Designing a nanobody against a ketol-acid reductoisomerase

A protein surface that mixes hydrophobic side chains with charged groups and exposed backbone poses a chemical problem: a binder has to cover the greasy parts without leaving the polar ones buried and unpaired. Here that surface is a patch of helices and loops on the N-terminal Rossmann domain of ketol-acid reductoisomerase (NADP(+)) from Methanopyrus kandleri, and the binder is a nanobody of 121 residues.

Target sequence: AKIYGDEDASLEPLEDKTVAVIGYGSQGEAQAKNLRDSGIDVIIGVREGGPSWERAKKDGFEVLPIPEAAEAGDVVHILIPDEVQPQVYREHIHDNLEKGNALGFSHAYNIHYGLIEPPEYVDVILVAPKGPGHMVRKLYTEGFGTPALVAVHQDYTGEAMDLALAMAKAMGFTRAGVIKT

Starting nanobody: EVQLVESGGGLVQPGGSLTLSCAASGFTPGLYLMAWYRQAPGKKRELVAGIWNIGSINYMDSVKGRFTISRDNAKNSVYLQMNSLRAEDTAVYYCARFDMFIDDPDKNEHWGQGTLVTVSS

Co-folded model of the target and the binder:
């Protein structure tokens, strides 16, 4: 399979968009920091008043409750644990998505098994690093990157793959290699 | 027990070549991210080259075209071929292994003891 590098992807699909990262655990923190360091507008969506809220604020991000972050984001990138994703999506994310938005995931479980059913008017993308959040951040800061898989589950805009590759590039994954699936 | 043992360092003149070896035991190097780092006196350790389990390779900019990382799974070894050496390449070179399924730096990272490379007239 072709391995996509930095020269095979562009940040242009993200340049005027806001990425709402939902969740601020190890992977959420790593991906959000990499996106921001690449010049992308990033907001964090987590439960108000919890430890993730305070850590994300301390790290200098704009932090909103999950429904507000989903409404504000052009890309709603879901990085909370798989087992809680269906409930959080139903209760806080689904009704806040607008025509032409994108839903992003780093693990395909809920999309693959239909536990999350996105509206037909959004793109749905997978951007899946092949490493833990600690390494995703560490390698980015060292000028290297973590390899990743990208995929498009739903392509409403006709540009979902370009967006997935832009996300991967902004997170440093194209530095190490990205494979389309 | 995971062990990484570097060898091949030494004194070399500018423009010369060295091959560093990293002998691995307790694991199969082709299943992990294997990397060479270096640390010059008074500087922080920096990533020089990495080879991923999926085969992708990356180099720091200043060594591209001069250094080549490779692995030999039959010998459980990772190599760094260093050509056209310069004074700024003088450093202790470390072999490192990163487990891509463990999000705990104390268990995720393993380091060798290092081998000294000195590039000097």
């Amino acid at each position: 399979a072709k391995i996509y590098g930095d020269e095979d992807a562009s940040l242009e699909p993200l340049e005027d968009k806001t990425v709402a990262v939902i969740g601020y655990g190890s992977q959420g923190e790593a991906q959000a920091k990499n996106l921001r360091d690449s010049g992308i507008d990033v907001i964090i969506g987590v439960r108000e008043g919890g430890p993730s809220w305070e850590r994300a604020k301390k790290d200098g991000f704009e932090v909103l409750p999950i429904p507000e972050a989903a409404e504000a984001g052009d890309v709603v990138h879901i990085l909370i644990p798989d087992e809680v994703q269906p409930q959080v999506y139903r209760e806080h994310i689904h009704d806040n998505l607008e025509k032409g938005n994108a839903l992003g995931f780093s693990h395909a479980y809920n999309i693959h098994y239909g536990l999350i059913e996105p509206p037909e008017y959004v793109d749905v993308i997978l951007v899946a690093p092949k490493g833990p959040g600690h390494m995703v951040r560490k390698l980015y800061t060292e000028g290297f990157g973590t390899p990743a898989l990208v995929a498009v589950h739903q392509d409403y805009t006709g540009e979902a793959m370009d967006l997935a590759l832009a996300m991967a590039k902004a997170m440093g994954f194209t530095r190490a290699g990205v494979i389309k699936t | 027990e995971v062990q990484l043992v570097e060898s091949g360092g030494g004194l070399v003149q500018p423009g010369g070549s060295l091959t560093l070896s990293c002998a691995a035991s307790g694991f199969t190097p082709g299943l992990y991210l294997m990397a060479w780092y270096r640390q010059a006196p008074g500087k922080k350790r920096e990533l020089v080259a990495g080879i991923w389990n999926i085969g992708s390779i990356n180099y720091m900019d200043s060594v591209k075209g001069r250094f080549t990382i490779s692995r030999d799974n039959a010998k459980n070894s990772v190599y760094l071929q260093m050509n056209s050496l310069r004074a700024e390449d003088t450093a202790v070179y470390y072999c490192a292994r990163f487990d891509m399924f463990i999000d705990d730096p104390d268990k995720n990272e393993h380091w060798g003891q290092g081998t000294l490379v000195t590039v000097s007239s």

All structures and outcomes here come from computation, and none from experiment. Residues are numbered sequentially along each chain, without an antibody numbering scheme.

In the starting model, binder W52 in CDR2 lies against target L139, T146, P147 and A176. The binder's framework residues Y37 and L47 meet target E142, while CDR3 covers target residues from G131 to K138. Every change is made in the nanobody and judged against the working design, meaning the best one so far.

1. Can F to Y at position 98, D to F at position 99 and E to T at position 109, taken together, be regarded as beneficial for engaging the target? No, they are predicted to be detrimental. In CDR3, Y98 rests on target M135 and K138 just as F98 does, so its hydroxyl adds no evident partner. Binder D99 and E109 only graze the target, and their replacements make no lasting contact. Binder L31 and L33 gain packing, but W52 loses target T146, and binder D103 loses target S26 and P132. No single change can be blamed, and none is kept.

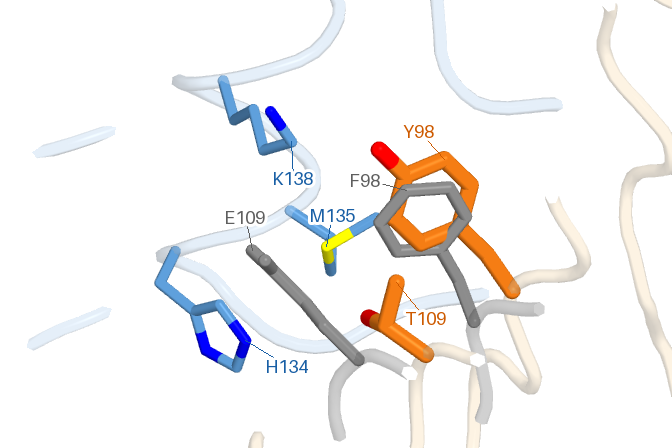
F to Y at position 98 and E to T at position 109, with old side chains in gray, new ones in orange and target H134, M135 and K138 in blue. In every panel, a dashed line is a polar contact in that particular model; the description keeps to bonds found in a majority of the models.

2. Would you expect S to M at position 56 to help this binder engage the target? Yes, it is predicted to help. In CDR2, S56 hydrogen-bonds to the backbone of target A176. Methionine gives up that bond but reaches target I3, P147, G177 and I179. A long, flexible side chain covering this largely nonpolar patch probably repays the loss. M56 enters the working design.

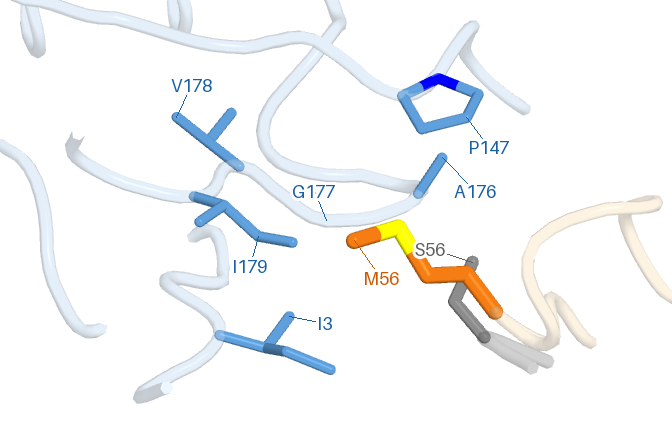
S to M at position 56, with target I3, P147, A176, G177 and I179.

3. Can you tell whether combining L to I at position 31, I to P at position 57 and F to E at position 101 improves or worsens binding? It improves predicted binding. In CDR1, I31 just brushes target K130, while binder positions 57 and 101 make no lasting contact before or after. Binder D103 gains a backbone hydrogen bond to target H134, and binder M56 loses target P147, G177 and I179. These contacts hardly explain the gain. Proline may stiffen CDR2, and glutamate may suit an exposed spot in CDR3, but neither is tested alone. All three changes are carried forward.

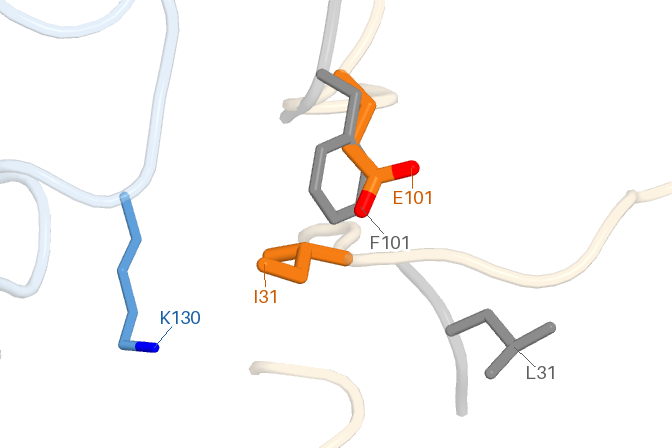
L to I at position 31 and F to E at position 101, with target K130 and the old binder laid onto the new pose.

4. Which word fits binding after D to T at position 103: stronger or weaker? Stronger, in the prediction. This CDR3 residue trades its backbone hydrogen bond to target H134 for packing against target P132, whose ring plausibly suits threonine's methyl group better than a carboxylate. Elsewhere, binder I54 meets target K130, binder N108 meets target M135, and binder M56 forms a hydrogen bond with target A176, backbone to backbone. The benefit may therefore be spread across the interface. T103 joins the working design.

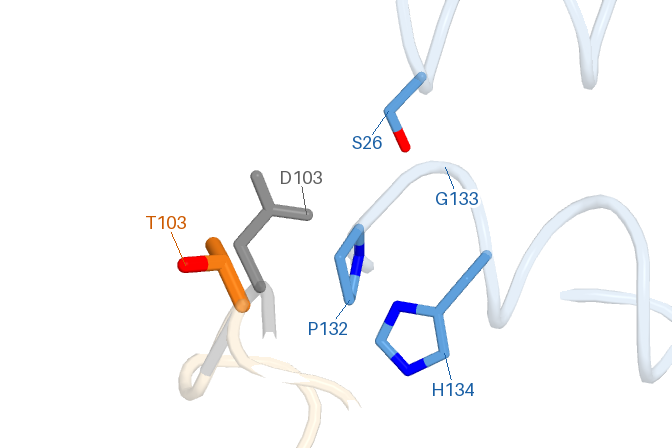
D to T at position 103, with target S26, P132, G133 and H134.

5. Can L to F at position 33 be regarded as beneficial? No, it is computed to be detrimental. In CDR1, L33 sits against target L139; phenylalanine keeps that contact and adds target F144. However, binder W52, T103 and N108 lose their packing on target A176, P132 and M135, respectively. The larger ring may shift the binder enough to loosen these contacts, despite small gains in CDR2. L33 stays.

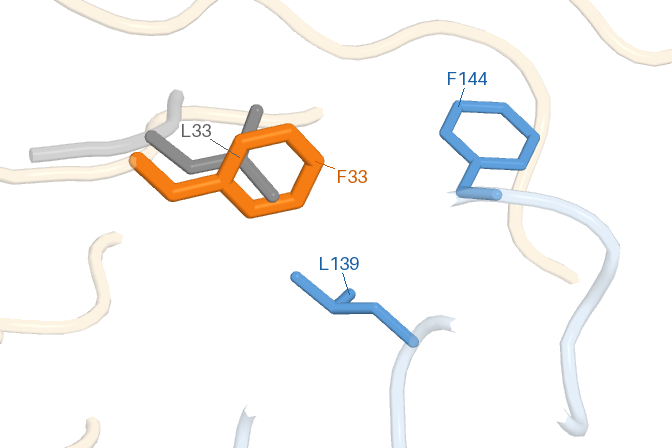
L to F at position 33, with target L139 and F144.

6. Would you expect I to L at position 102 to help? No, predicted engagement seems unaffected. Either isomer at this CDR3 position only skims target P132 and H134, so moving a methyl branch probably matters little. Binder W52 and M56 lose some contacts, including those with target A176, at no evident cost. The working design keeps I102.

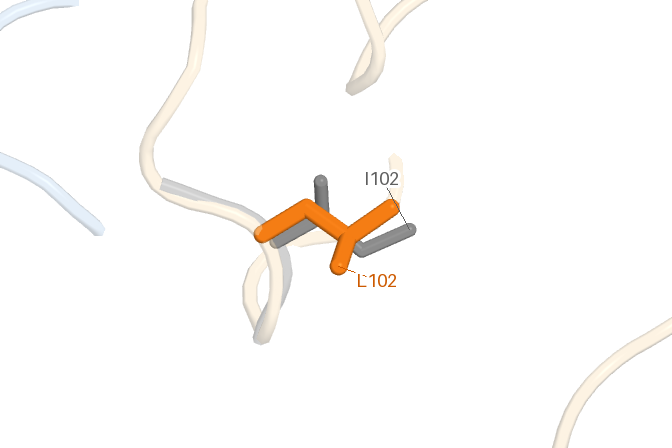
I to L at position 102, with no target residue close enough to be drawn.

7. Does G to V at position 50 improve or worsen binding? It slightly worsens modelled binding. In CDR2, G50 scarcely reaches target F144, whereas valine presses against it. In exchange, binder L33 loses target L139, and binder W52 and M56 lose packing and a backbone hydrogen bond, respectively, with target A176. The space left by glycine may let its neighbors settle closer to the target. G50 stays.

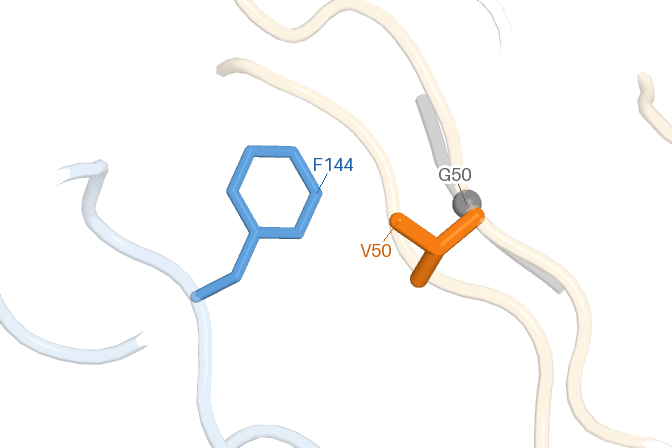
G to V at position 50, with target F144.

8. Is binding stronger or weaker with N to M at position 58? Slightly weaker, by prediction. In CDR2, N58 both touches target F144 and hydrogen-bonds to the backbone of target R175. Methionine packs against target F144 and A176 but cannot donate that bond, and the backbone bond between binder M56 and target A176 also disappears. Extra nonpolar contact apparently falls just short of replacing them, and N58 is retained.

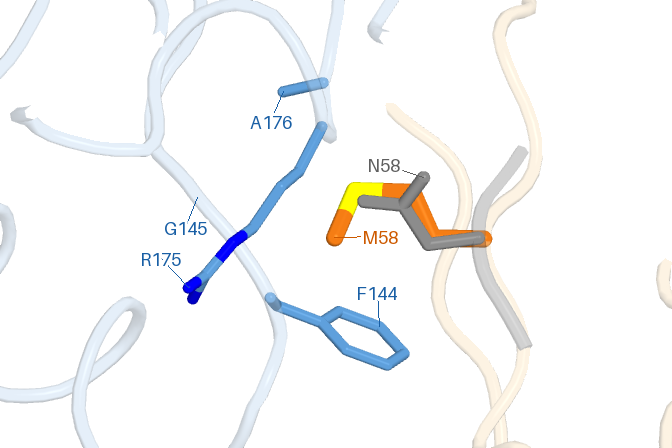
N to M at position 58, with target F144, G145, R175 and A176.

9. Can N to Y at position 108 be counted as beneficial? No, it is predicted to be highly detrimental. In CDR3, N108 hydrogen-bonds to target H134 and lies against target M135. Tyrosine does both and adds packing on that histidine, so the local contacts do not explain the drop. Farther away, some contacts form, but binder Y37 and L47 lose packing on target E142, and binder W52 loses target L139. The bulky ring may tilt the nanobody on the site. N108 stays.

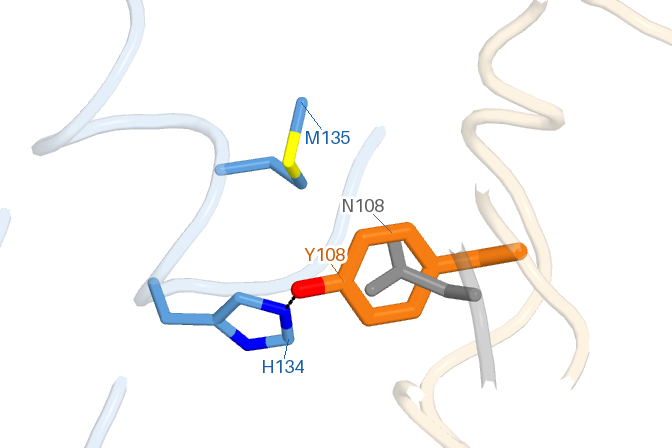
N to Y at position 108, with target H134 and M135.

10. Would you expect I to Y at position 31, G to M at position 55 and N to Y at position 58 to help together? No, computed engagement is about the same. Binder Y31 keeps the packing on target K130 and adds a hydrogen bond to its backbone. Binder M55 reaches target I3, P147, G177 and I179, far beyond glycine's range. Binder Y58 stays on target F144 but bonds to the backbone of target E142 instead of R175. Meanwhile, binder W52 loses target T146 and A176, and binder I54 loses target K130. Gains and losses seem to cancel, and the working design is unchanged.

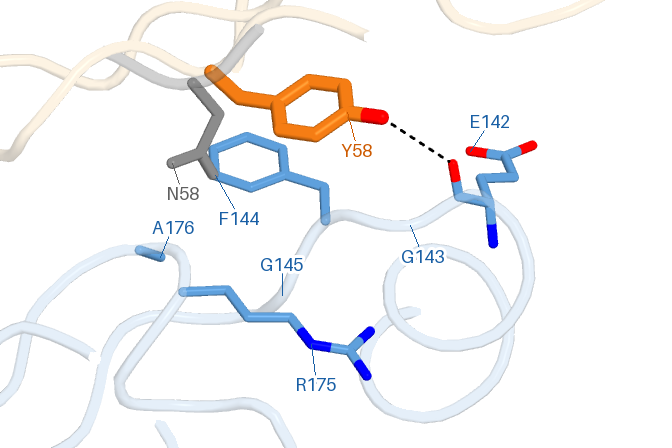
N to Y at position 58, with target E142, G143, F144 and R175.

11. Can you tell whether M to A at position 56 improves or worsens binding? It worsens predicted binding. Binder M56 lies against target I3 and A176 and shares a backbone hydrogen bond with the latter, while alanine manages only a faint touch on target I3. Alanine has the same backbone groups, so the long side chain probably helps hold them in place. New contacts from binder N58 and T103 do not make up the difference, and M56 remains.

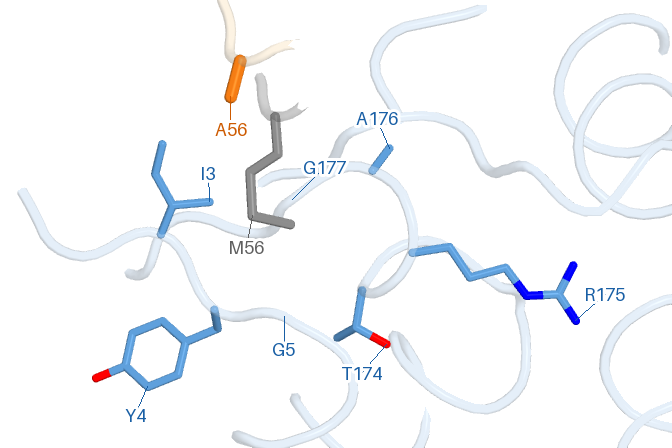
M to A at position 56, with target I3, R175, A176 and G177.

12. Which word fits binding after M to Q at position 56: stronger or weaker? Neither; the two designs are predicted to be about equal. Glutamine loses target I3 but preserves both the packing and the backbone hydrogen bond with target A176. It is polar yet similar to methionine in length, which suggests that reach matters more here than hydrophobicity. The working design keeps M56.

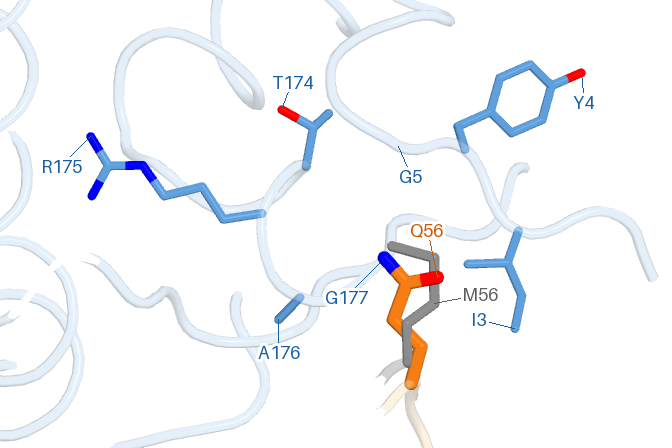
M to Q at position 56, with target I3, R175, A176 and G177.

13. Can M to S at position 56, which restores the starting residue, be regarded as beneficial? No, it is slightly detrimental in the model. Like alanine, serine only grazes target I3 and lacks methionine's contacts with target A176. Binder W52 also loses target T146 and A176. This fits a preference for length, though the contacts do not show why serine costs less than alanine. M56 stays.

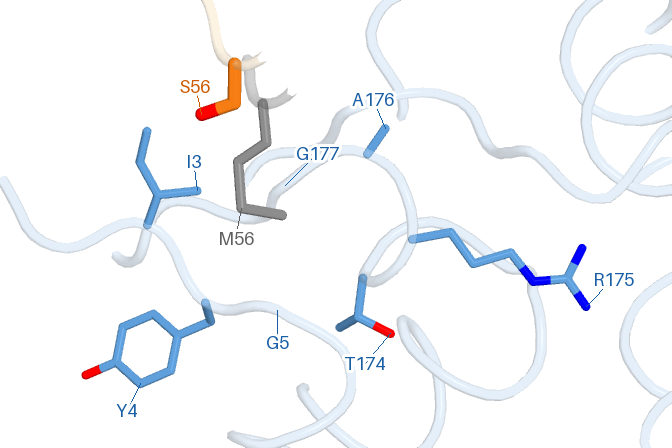
M to S at position 56, with target I3, R175, A176 and G177.

14. Would you expect G to A at position 50 to help this binder? No, it is expected to hinder engagement. The new methyl group meets target F144, which glycine hardly reaches, but binder W52 loses target A176 and binder I54 loses target K130 and P147. As with valine, filling this space seems to unseat CDR2. Why the smaller side chain costs more is unclear from the contacts. G50 is kept.

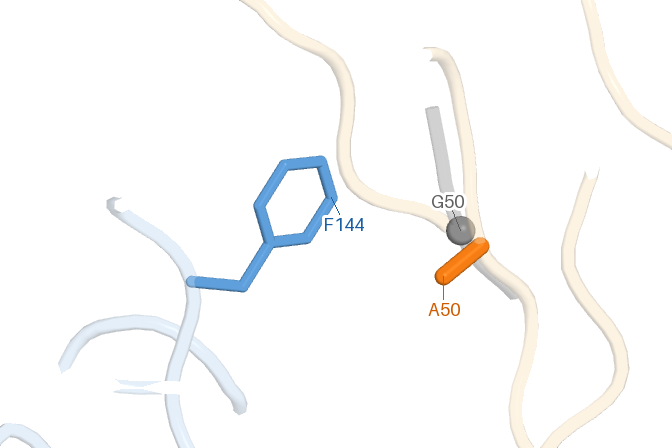
G to A at position 50, with target F144.

The best design overall is design 4. It carries L to I at position 31, S to M at position 56, I to P at position 57, F to E at position 101 and D to T at position 103. Its predicted binding is far better than that of the starting nanobody, and its interface is modelled with confidence.

Final nanobody: EVQLVESGGGLVQPGGSLTLSCAASGFTPGIYLMAWYRQAPGKKRELVAGIWNIGMPNYMDSVKGRFTISRDNAKNSVYLQMNSLRAEDTAVYYCARFDMEITDPDKNEHWGQGTLVTVSS

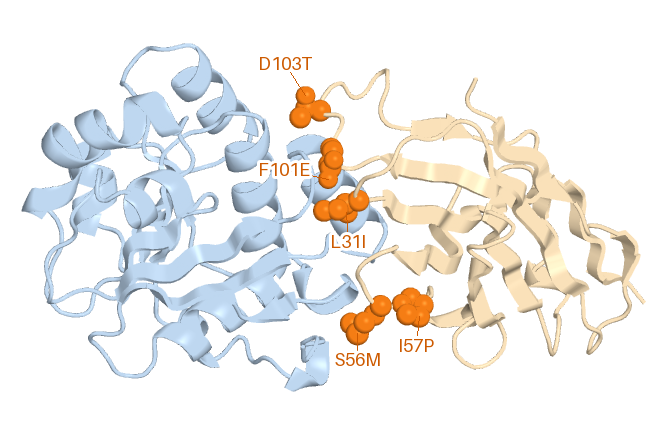
The final complex, with the target in pale blue, the binder in pale orange and the side chains that differ from the start as orange spheres.

The predictions favor a binder with a hydrophobic center and well-placed hydrogen bonds around it. Binder W52, L33, L47 and I54 between them cover target L139, F144 and P147, while binder F98 and M100 cover target M135, and binder Y37 bonds to target E142. Of these, only position 33 is varied, and it favors leucine over phenylalanine.

In CDR2, the predictions favor glycine at position 50, a long side chain such as methionine or glutamine at 56, and, mildly, a residue at 58 that can hydrogen-bond to the target's backbone. In CDR3, they favor threonine over aspartate at 103 and compact asparagine at 108. Binder I31, P57 and E101 are supported only as a group. The changes to avoid are shortening position 56 and adding bulk at 33, 50 or especially 108, where the larger residues gain a local contact while established contacts elsewhere are lost.